The target is a Nif11 family protein from Thiobacillus sp.

Target sequence: MLKAALERDTQNRPFEKSIKQFGEIVMAEPALLAKLEETRDANSFIATYCKLASEKGIHFTPDDMRIVVQEQKQGSNWVIPKAVLNIVRERF

Starting antibody Fv, numbered sequentially along each chain: VH: EVQLLESGGGLVQPGGSLRLSCAASGFTLSDYEMNWVRQAPGKGLEWVSSIKNKNGKTYYADSVKGRFTISRDNSKNTLYLQMNSLRAEDTAVYYCAGSVLSIEAYVWGQGTTVTVSS VL: DIQMTQSPSSLSASVGDRVTITCRSSQRISDFLNWYQQKPGKAPKLLIFVADTLLSGVPSRFRGSGSETDFTLTISGLQPEDSATYYCQQFRSDSWTFGGGTKVEIK

Folding the sequences together gives this model.
Amino acid sequence: MLKAALERDTQNRPFEKSIKQFGEIVMAEPALLAKLEETRDANSFIATYCKLASEKGIHFTPDDMRIVVQEQKQGSNWVIPKAVLNIVRERF
Amino acid sequence: EVQLLESGGGLVQPGGSLRLSCAASGFTLSDYEMNWVRQAPGKGLEWVSSIKNKNGKTYYADSVKGRFTISRDNSKNTLYLQMNSLRAEDTAVYYCAGSVLSIEAYVWGQGTTVTVSS
Amino acid sequence: DIQMTQSPSSLSASVGDRVTITCRSSQRISDFLNWYQQKPGKAPKLLIFVADTLLSGVPSRFRGSGSETDFTLTISGLQPEDSATYYCQQFRSDSWTFGGGTKVEIK
């Protein structure tokens, strides 16, 4: 039952699993977090997040990220780790 | 639906003043960093000024520092550029631009023309 | 200030050609560089964000590359509608800096 619900959620928005997966890598690698901290605005953060994820073999699009960021800005979704978002939240 | 519309350009003598406006629609202007960029006739793009979304901190190109002031009025959803002590080299089309989440990367206005001439 | 040196200042090429525009920064800017297309009488249009991210609706013949100080915009298979002036722009610092522009003309 729980596994089937998680699989349905992944099939509806498969990019959320990928975005969350990369967020966990960012939390483990200070160099990635430092790079994300250099971004000036929401759109450059989104582009950089996608690019760094792709270098780790994890793929999602800027449009996927805009959905997630908008929802997290409203407090309704925690796909990107709070620690990452807190460091760059002045962008959002 | 997302738009920026500049206004307030015109002909002014050297030493004069103008205030440019940039009305934003389809998004809340104070949520984003906003910029003024200018282009003199037949020349390239030159950044003029920016205002940060959160702390409201302002930045200026050396060529305009002390003479121009960027500001915003959140109740009117409008960005401003107060231009004082105008010089002939300030003659340009002035654009406002911002990094808006609902638009991929940047939205730009169509520009307003400032001519500084005797 | 971070200075951006763009070359060439102009070029003339035929439909179908591969053209290359370069931009060099005076300081390391990581990949925080944009490419714009501007047609006469129009506002600049962003083509490429953060060195190599192609915006949606921009033809795939446009490609950005480079990092740190050396950046390239490549148009593979030049089309008549690509006649425009192209600008690079750094946004690494709190101030923006644009390159001097490259005017691309179709023979």
């Amino acid at each position: 039952m729980l596994k089937a619900a998680l699989e349905r959620d992944t099939q509806n928005r498969p990019f959320e699993k990928s975005i969350k997966q990369f967020g966990e890598i960012v939390m483990a690698e200070p160099a990635l977090l430092a790079k994300l901290e250099e971004t000036r605005d929401a759109n450059s953060f989104i582009a950089t997040y996608c690019k760094l994820a792709s270098e780790k073999g994890i793929h999602f699009t800027p449009d996927d990220m805009r959905i997630v960021v908008q929802e997290q800005k409203q407090g309704s979704n925690w796909v990107i780790p709070k620690a990452v978002l807190n460091i760059v939240r002045e962008r959002f | 639906e997302v738009q920026l519309l500049e206004s307030g350009g015109g002909l002014v003598q050297p030493g004069g003043s103008l205030r440019l406006s940039c009305a934003a629609s389809g998004f809340t202007l104070s949520d984003y960093e906003m910029n003024w960029v200018r282009q003199a006739p037949g020349k390239g793009l030159e950044w003029v000024s920016s205002i940060k979304n959160k702390n409201g901190k302002t930045y200026y190109a050396d060529s305009v520092k002390g003479r121009f002031t960027i500001s915003r009025d959140n109740s009117k959803n409008t960005l401003y550029l107060q231009m004082n002590s105008l010089r002939a080299e300030d003659t340009a089309v002035y654009y406002c631009a911002g990094s808006v989440l609902s638009i991929e990367a940047y939205v730009w206005g169509q520009g307003t023309t400032v001519t500084v001439s005797s | 200030d971070i200075q951006m040196t763009q070359s060439p200042s102009s070029l003339s090429a035929s439909v179908g050609d591969r053209v290359t525009i370069t931009c060099r920064s005076s300081q390391r800017i990581s990949d925080f560089l944009n490419w714009y297309q501007q047609k006469p009488g129009k506002a600049p249009k962003l083509l490429i964000f953060v060195a190599d991210t192609l915006l949606s609706g921009v033809p795939s013949r446009f490609r950005g590359s480079g990092s740190e100080t050396d950046f390239t915009l490549t148009i593979s298979g030049l089309q008549p509608e690509d006649s425009a002036t192209y600008y690079c722009q750094q946004f690494r610092s709190d101030s923006w800096t644009f390159g001097g522009g490259t005017k691309v003309e179709i023979k």

Every structure and binding effect described here is predicted by computation rather than measured.

## Round 1

The light V50Y substitution, in CDR-L2, seems to hurt predicted binding. Neither the starting design nor this variant docks reliably, so contacts cannot explain the difference.

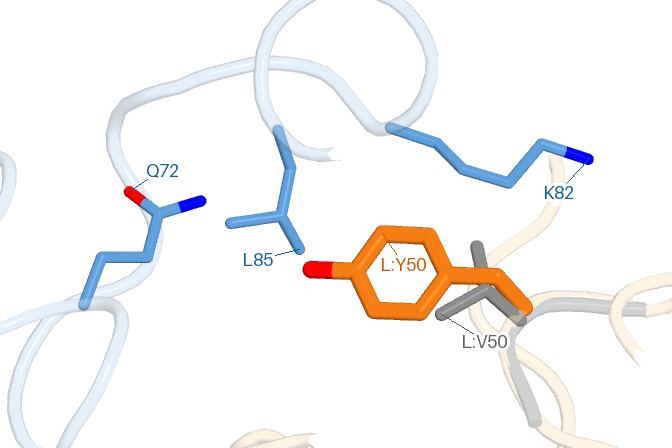
Light V50Y near target Q72, K82 and L85, with the old binder laid onto the new pose (old side chain gray, new orange, target blue). The close-ups each come from a single predicted structure, whose polar contacts are dashed; a bond that most other predictions lack is treated as absent in the text.

## Round 2

The variant with heavy I103Q and light T53F is predicted to bind better than the start. A credible pose emerges: light F53 in CDR-L2 rests against target A47 and P62, while heavy Q103 in CDR-H3 grazes target N43 and R66. An aromatic ring suits that nonpolar patch, though either substitution could be responsible. Both are carried forward.

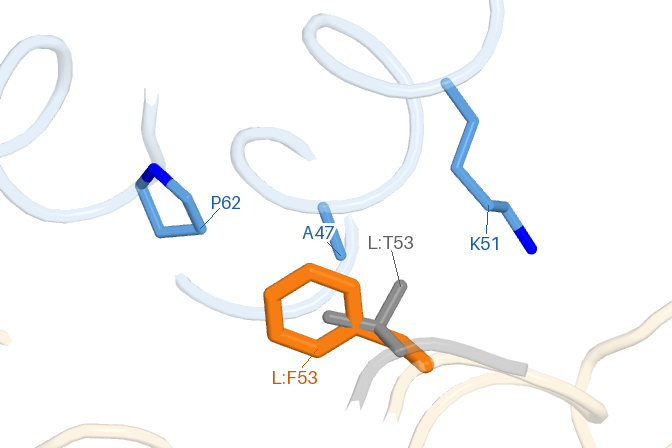
Light T53F with target A47, K51 and P62.

## Round 3

Heavy N53T with light S93D is unfavorable for modelled binding. Heavy N53 in CDR-H2 only brushes target R91 and F92, and light S93 in CDR-L3 brushes target R40. Such faint contacts do little to explain why the variant's pose becomes uncertain.

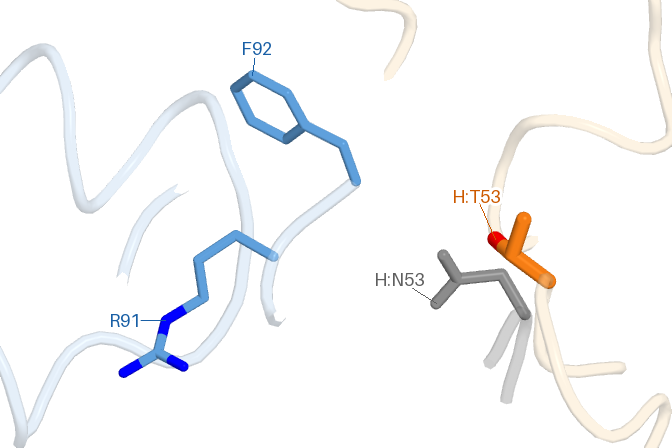
Heavy N53T with target R91 and F92.

## Round 4

Against the best design so far, heavy K52D with heavy Y106R has a far looser predicted hold. Heavy K52 lies near the likewise positive target R40, and heavy Y106 skims target D41. Both substitutions look electrostatically sensible, yet no dependable pose remains. Pairing charges on paper does not ensure a fit.

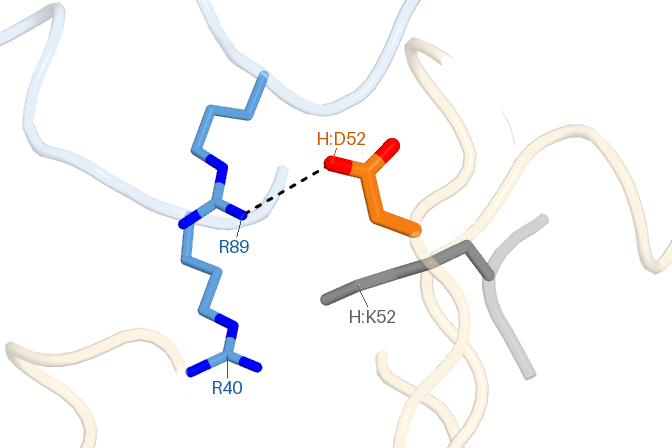
Heavy K52D with target R40 and R89.

## Round 5

Heavy N53P with light R92K is probably neutral for computed binding, and is not kept. Proline gives up the asparagine's marginal contacts. Light K92 retains the arginine's backbone hydrogen bond to target R40, a bond that needs no particular side chain.

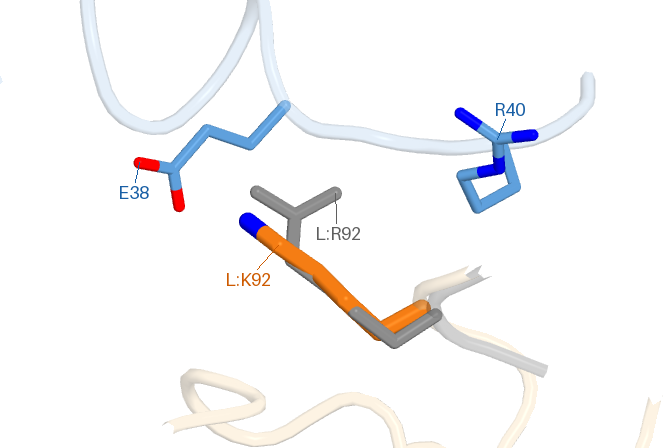
Light R92K with target E38 and R40.

## Round 6

The light F32W substitution seems to do nothing for predicted binding. In CDR-L1, phenylalanine lies against target E38 and T39. Tryptophan also reaches target R40 and S44 and hydrogen-bonds to the E38 backbone, while heavy D31 gains a salt bridge with target K73. The added contacts bring no clear benefit, so phenylalanine stays.

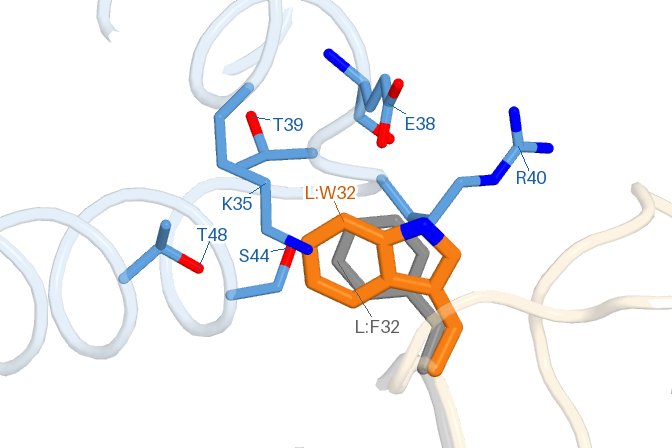
Light F32W with target K35, E38, T39, R40, S44 and T48.

## Round 7

Compared with the best design so far, light F32T with light F49V is predicted to bind far worse. Light F32 covers target E38 and T39, and the framework residue light F49 covers target N43, S44 and A47. With both rings gone the docking is unreliable, perhaps because small branched side chains cannot fill the space.

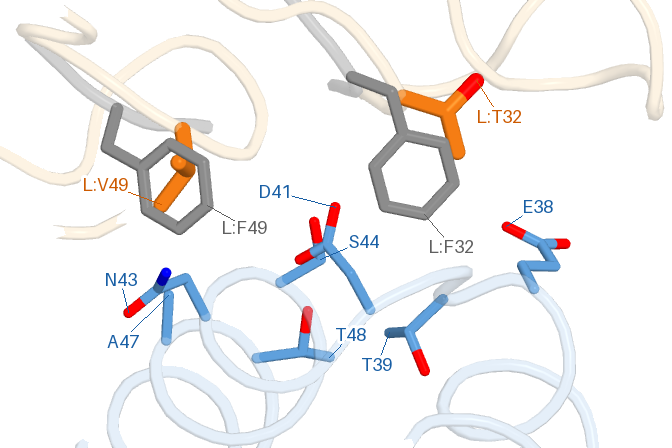
Light F49V and F32T with target E38, T39, D41, N43, S44, A47 and T48.

## Round 8

Heavy V100S is unfavorable in the predictions. This CDR-H3 position keeps its backbone hydrogen bond to target N43, but heavy S99 loses its bond to target D41, and heavy A105 its backbone bond to N43. Valine may brace the loop so that its neighbors can bond.

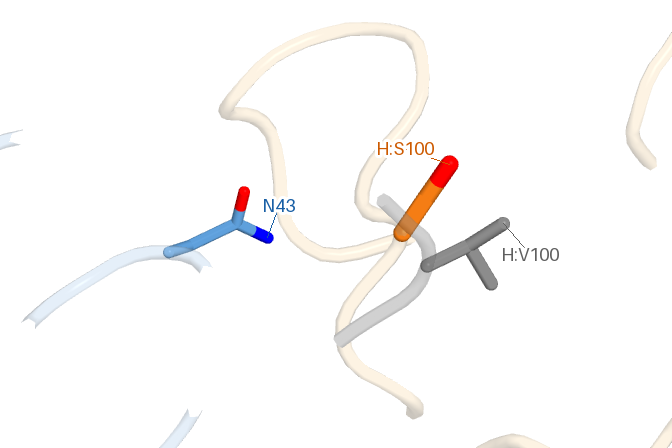
Heavy V100S with target N43.

## Round 9

With heavy D31N and heavy K54S, the modelled grip is much weaker. Heavy D31 in CDR-H1 has no consistent partner at this stage, while heavy K54 in CDR-H2 leans against target E90. The pose becomes uncertain, possibly through losing a long, positive side chain beside that glutamate, though the substitutions are not separated.

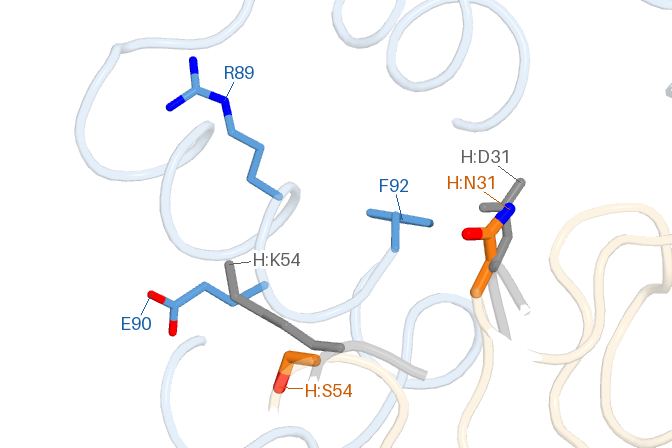
Heavy K54S and D31N with target R89, E90 and F92.

## Round 10

Light L55Q is probably a far better binder, by the computation, and is carried forward. Neither residue at this CDR-L2 position makes lasting contact with the target. Elsewhere, heavy Y106 gains a hydrogen bond to target D41 and light F32 extends onto target R40 and S44, while light F49 leaves target N43, S44 and A47. The effect appears indirect, perhaps a reseating of the loops.

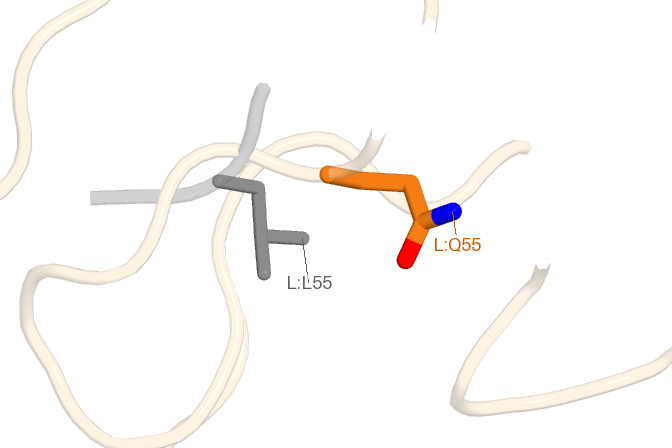
Light L55Q, with no target residue close enough to draw.

## Round 11

Heavy S102Y with light R92Q seems to hurt predicted binding. Their backbone hydrogen bonds, to target R66 and R40 respectively, both survive, and glutamine even removes a positive charge beside R40. The contacts leave the decline unexplained.

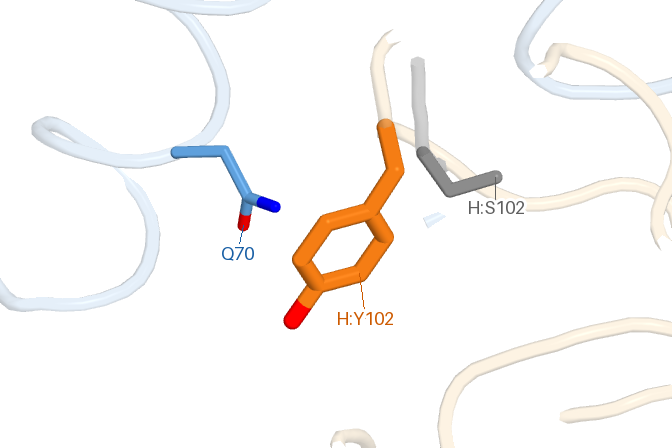
Heavy S102Y with target Q70.

## Round 12

Set against the best design so far, heavy L101S is predicted to bind far worse. Leucine in CDR-H3 nestles against target Q70, whereas serine merely grazes target A42, N43, I46 and R66. Heavy S102 also loses its backbone bond to R66, and heavy A105 its packing against N43. Leucine's nonpolar bulk likely anchors the loop.

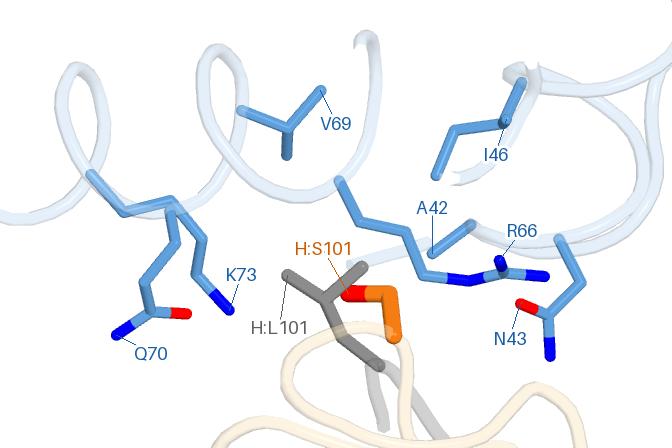
Heavy L101S with target A42, N43, I46, R66, V69, Q70 and K73.

## Round 13

Light D52K with light F91W is strongly unfavorable for computed binding. Light D52 forms a salt bridge with target K51, and light F91 fits against target R40, D41 and S44. The variant has no trustworthy pose. Lysine could repel K51, tryptophan could crowd its site, or both.

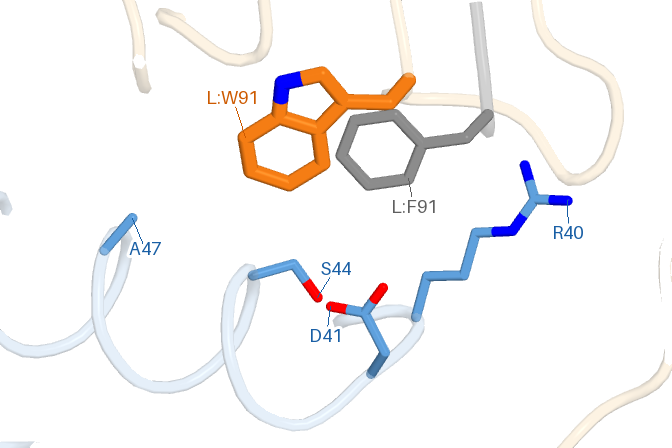
Light F91W with target R40, D41, S44 and A47.

## Round 14

With heavy N53M and light D94P, the predicted hold is neither firmer nor looser, and neither substitution is kept. Methionine loses the hydrogen bond heavy N53 now makes to the target E90 backbone. Proline trades light D94's salt bridge with target R40 for packing, while heavy E33 picks up a bridge to that arginine, which may compensate.

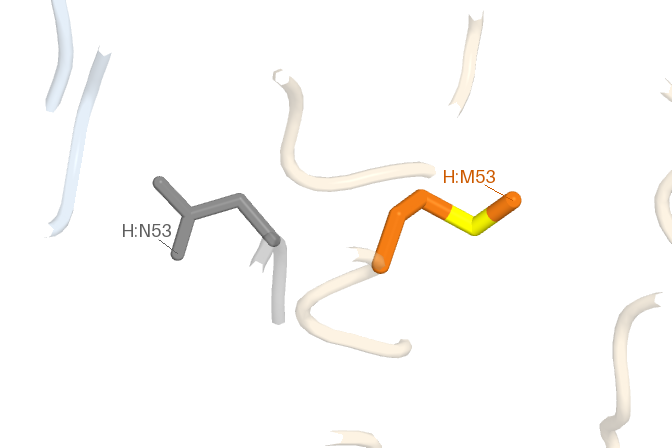
Heavy N53M, with the old binder laid onto the new pose and no target residue close enough to draw.

## Round 15

Heavy N53L with heavy S99R is probably a far worse binder in the model, and its placement is uncertain. Heavy N53 bonds to the target E90 backbone, and heavy S99 tucks against target D41, hydrogen-bonding to it and to N43. Since other replacements of heavy N53 were tolerated, suspicion falls on arginine being too large for the serine's site.

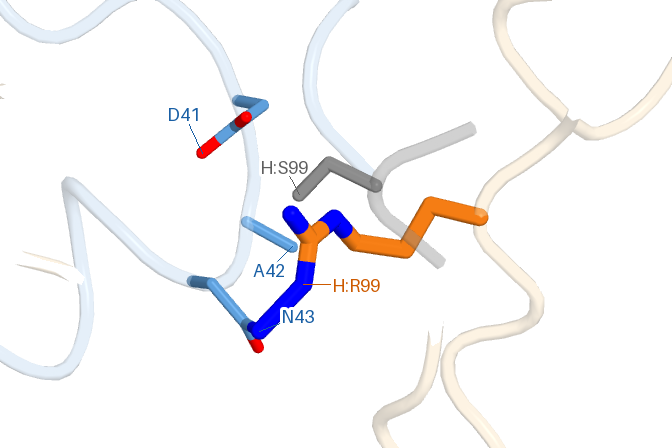
Heavy S99R with target D41, A42 and N43.

## Round 16

Heavy L29F with heavy A105G seems to help predicted binding, and both are carried forward. Heavy position 29 in CDR-H1 has no persistent target contact either way. Glycine keeps the backbone bond to target N43 but gives up alanine's packing there, while heavy L101 reaches target V69 and heavy Y106 settles against target D41. Either substitution may let CDR-H3 seat more closely.

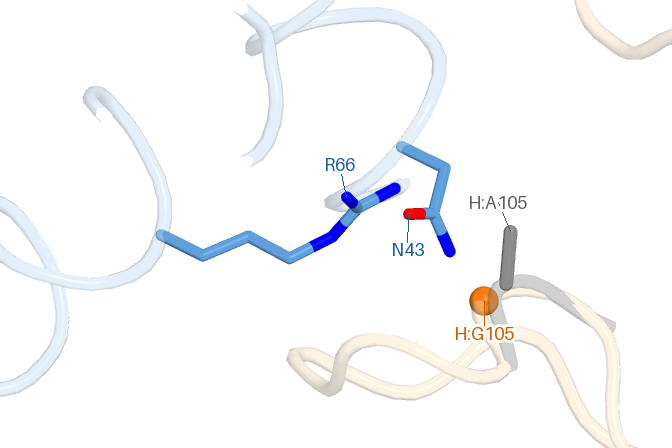
Heavy A105G with target N43 and R66.

## Round 17

Next to the best design so far, heavy D31I with light D31E is predicted to bind far worse. Heavy D31 now forms a salt bridge with target K73, which isoleucine can only lean on. Light E31 preserves the aspartate's bridge to target K51. Heavy L101 also loses packing against target R66, and heavy Y106 against target D41. The broken bridge is a plausible cause, though unproven.

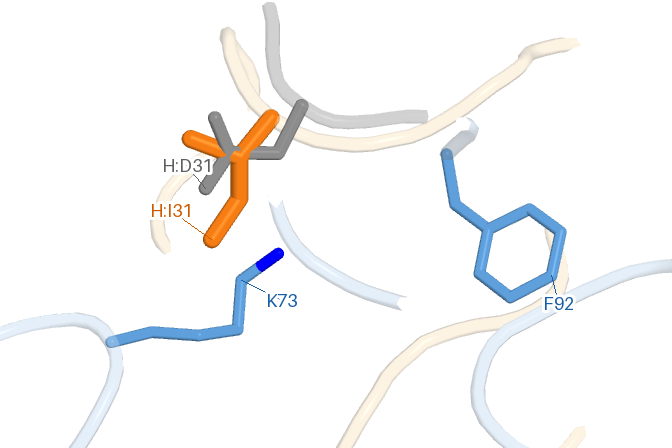
Heavy D31I with target K73 and F92.

## Round 18

Light F49D with light S93A is strongly unfavorable for predicted binding. Light F49 now rests on target P62, whereas aspartate touches target S44 and A47 and brings its negative charge near target D41. Light position 93 skims target R40 either way. Light S30 and D31 gain bonds to target K35, but heavy Y106 loses packing against D41 and N43, and light F32 against R40. Replacing a ring with a repelling charge is the likelier cause.

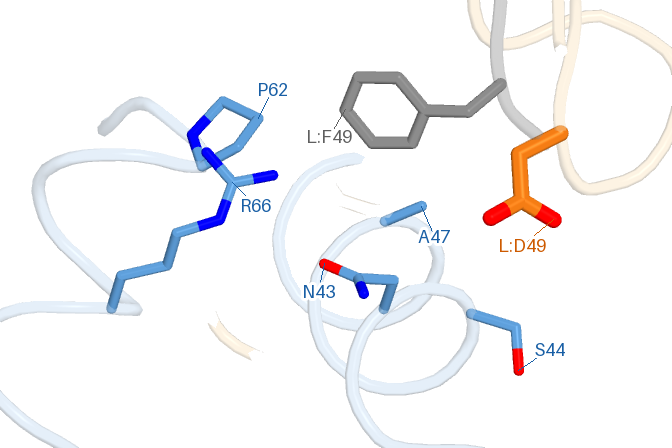
Light F49D with target N43, S44, A47, P62 and R66.

## What the predictions favor

The best design overall comes from round 16 and carries heavy L29F, I103Q and A105G with light T53F and L55Q. It has a confidently modelled interface and is predicted to bind far better than the start.

Final sequence: VH: EVQLLESGGGLVQPGGSLRLSCAASGFTFSDYEMNWVRQAPGKGLEWVSSIKNKNGKTYYADSVKGRFTISRDNSKNTLYLQMNSLRAEDTAVYYCAGSVLSQEGYVWGQGTTVTVSS VL: DIQMTQSPSSLSASVGDRVTITCRSSQRISDFLNWYQQKPGKAPKLLIFVADFLQSGVPSRFRGSGSETDFTLTISGLQPEDSATYYCQQFRSDSWTFGGGTKVEIK

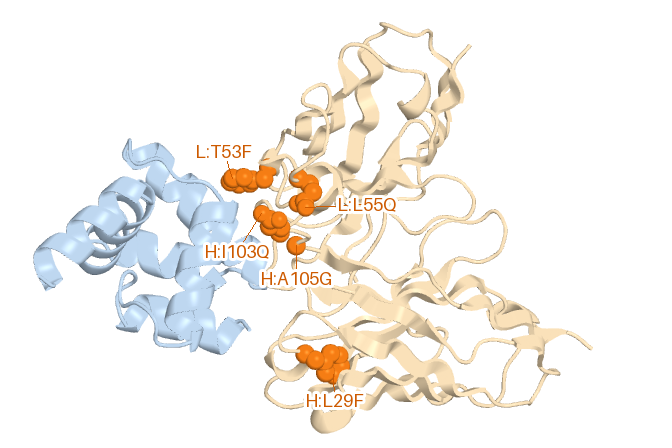
The whole final complex, with the target pale blue, the binder pale orange and side chains that differ from the start as orange spheres.

The predictions favor a CDR-H3 that closely follows target D41 and N43, with a small hydrogen-bonding serine at heavy 99, a supporting valine at 100, glycine or alanine at 105 and tyrosine at 106. Heavy 101 needs nonpolar bulk, with leucine meeting target I46, R66, V69 and Q70.

On the light chain, they favor aromatic rings: F32 and F91 around target R40 and S44, and F49 and F53 at target P62. Acidic side chains suit the target's lysines, with heavy D31 facing K73 and light D31 and D52 facing K51. Target R40 accepts an acidic partner from either light D94 or heavy E33. Glutamine is favored at light 55, even without direct contact.

The changes to avoid are shrinking heavy V100 or L101 to serine and, on the evidence of paired substitutions, removing the light-chain rings, enlarging heavy S99 or light F91, breaking the salt bridges to the lysines, and placing an acid at light 49 near target D41.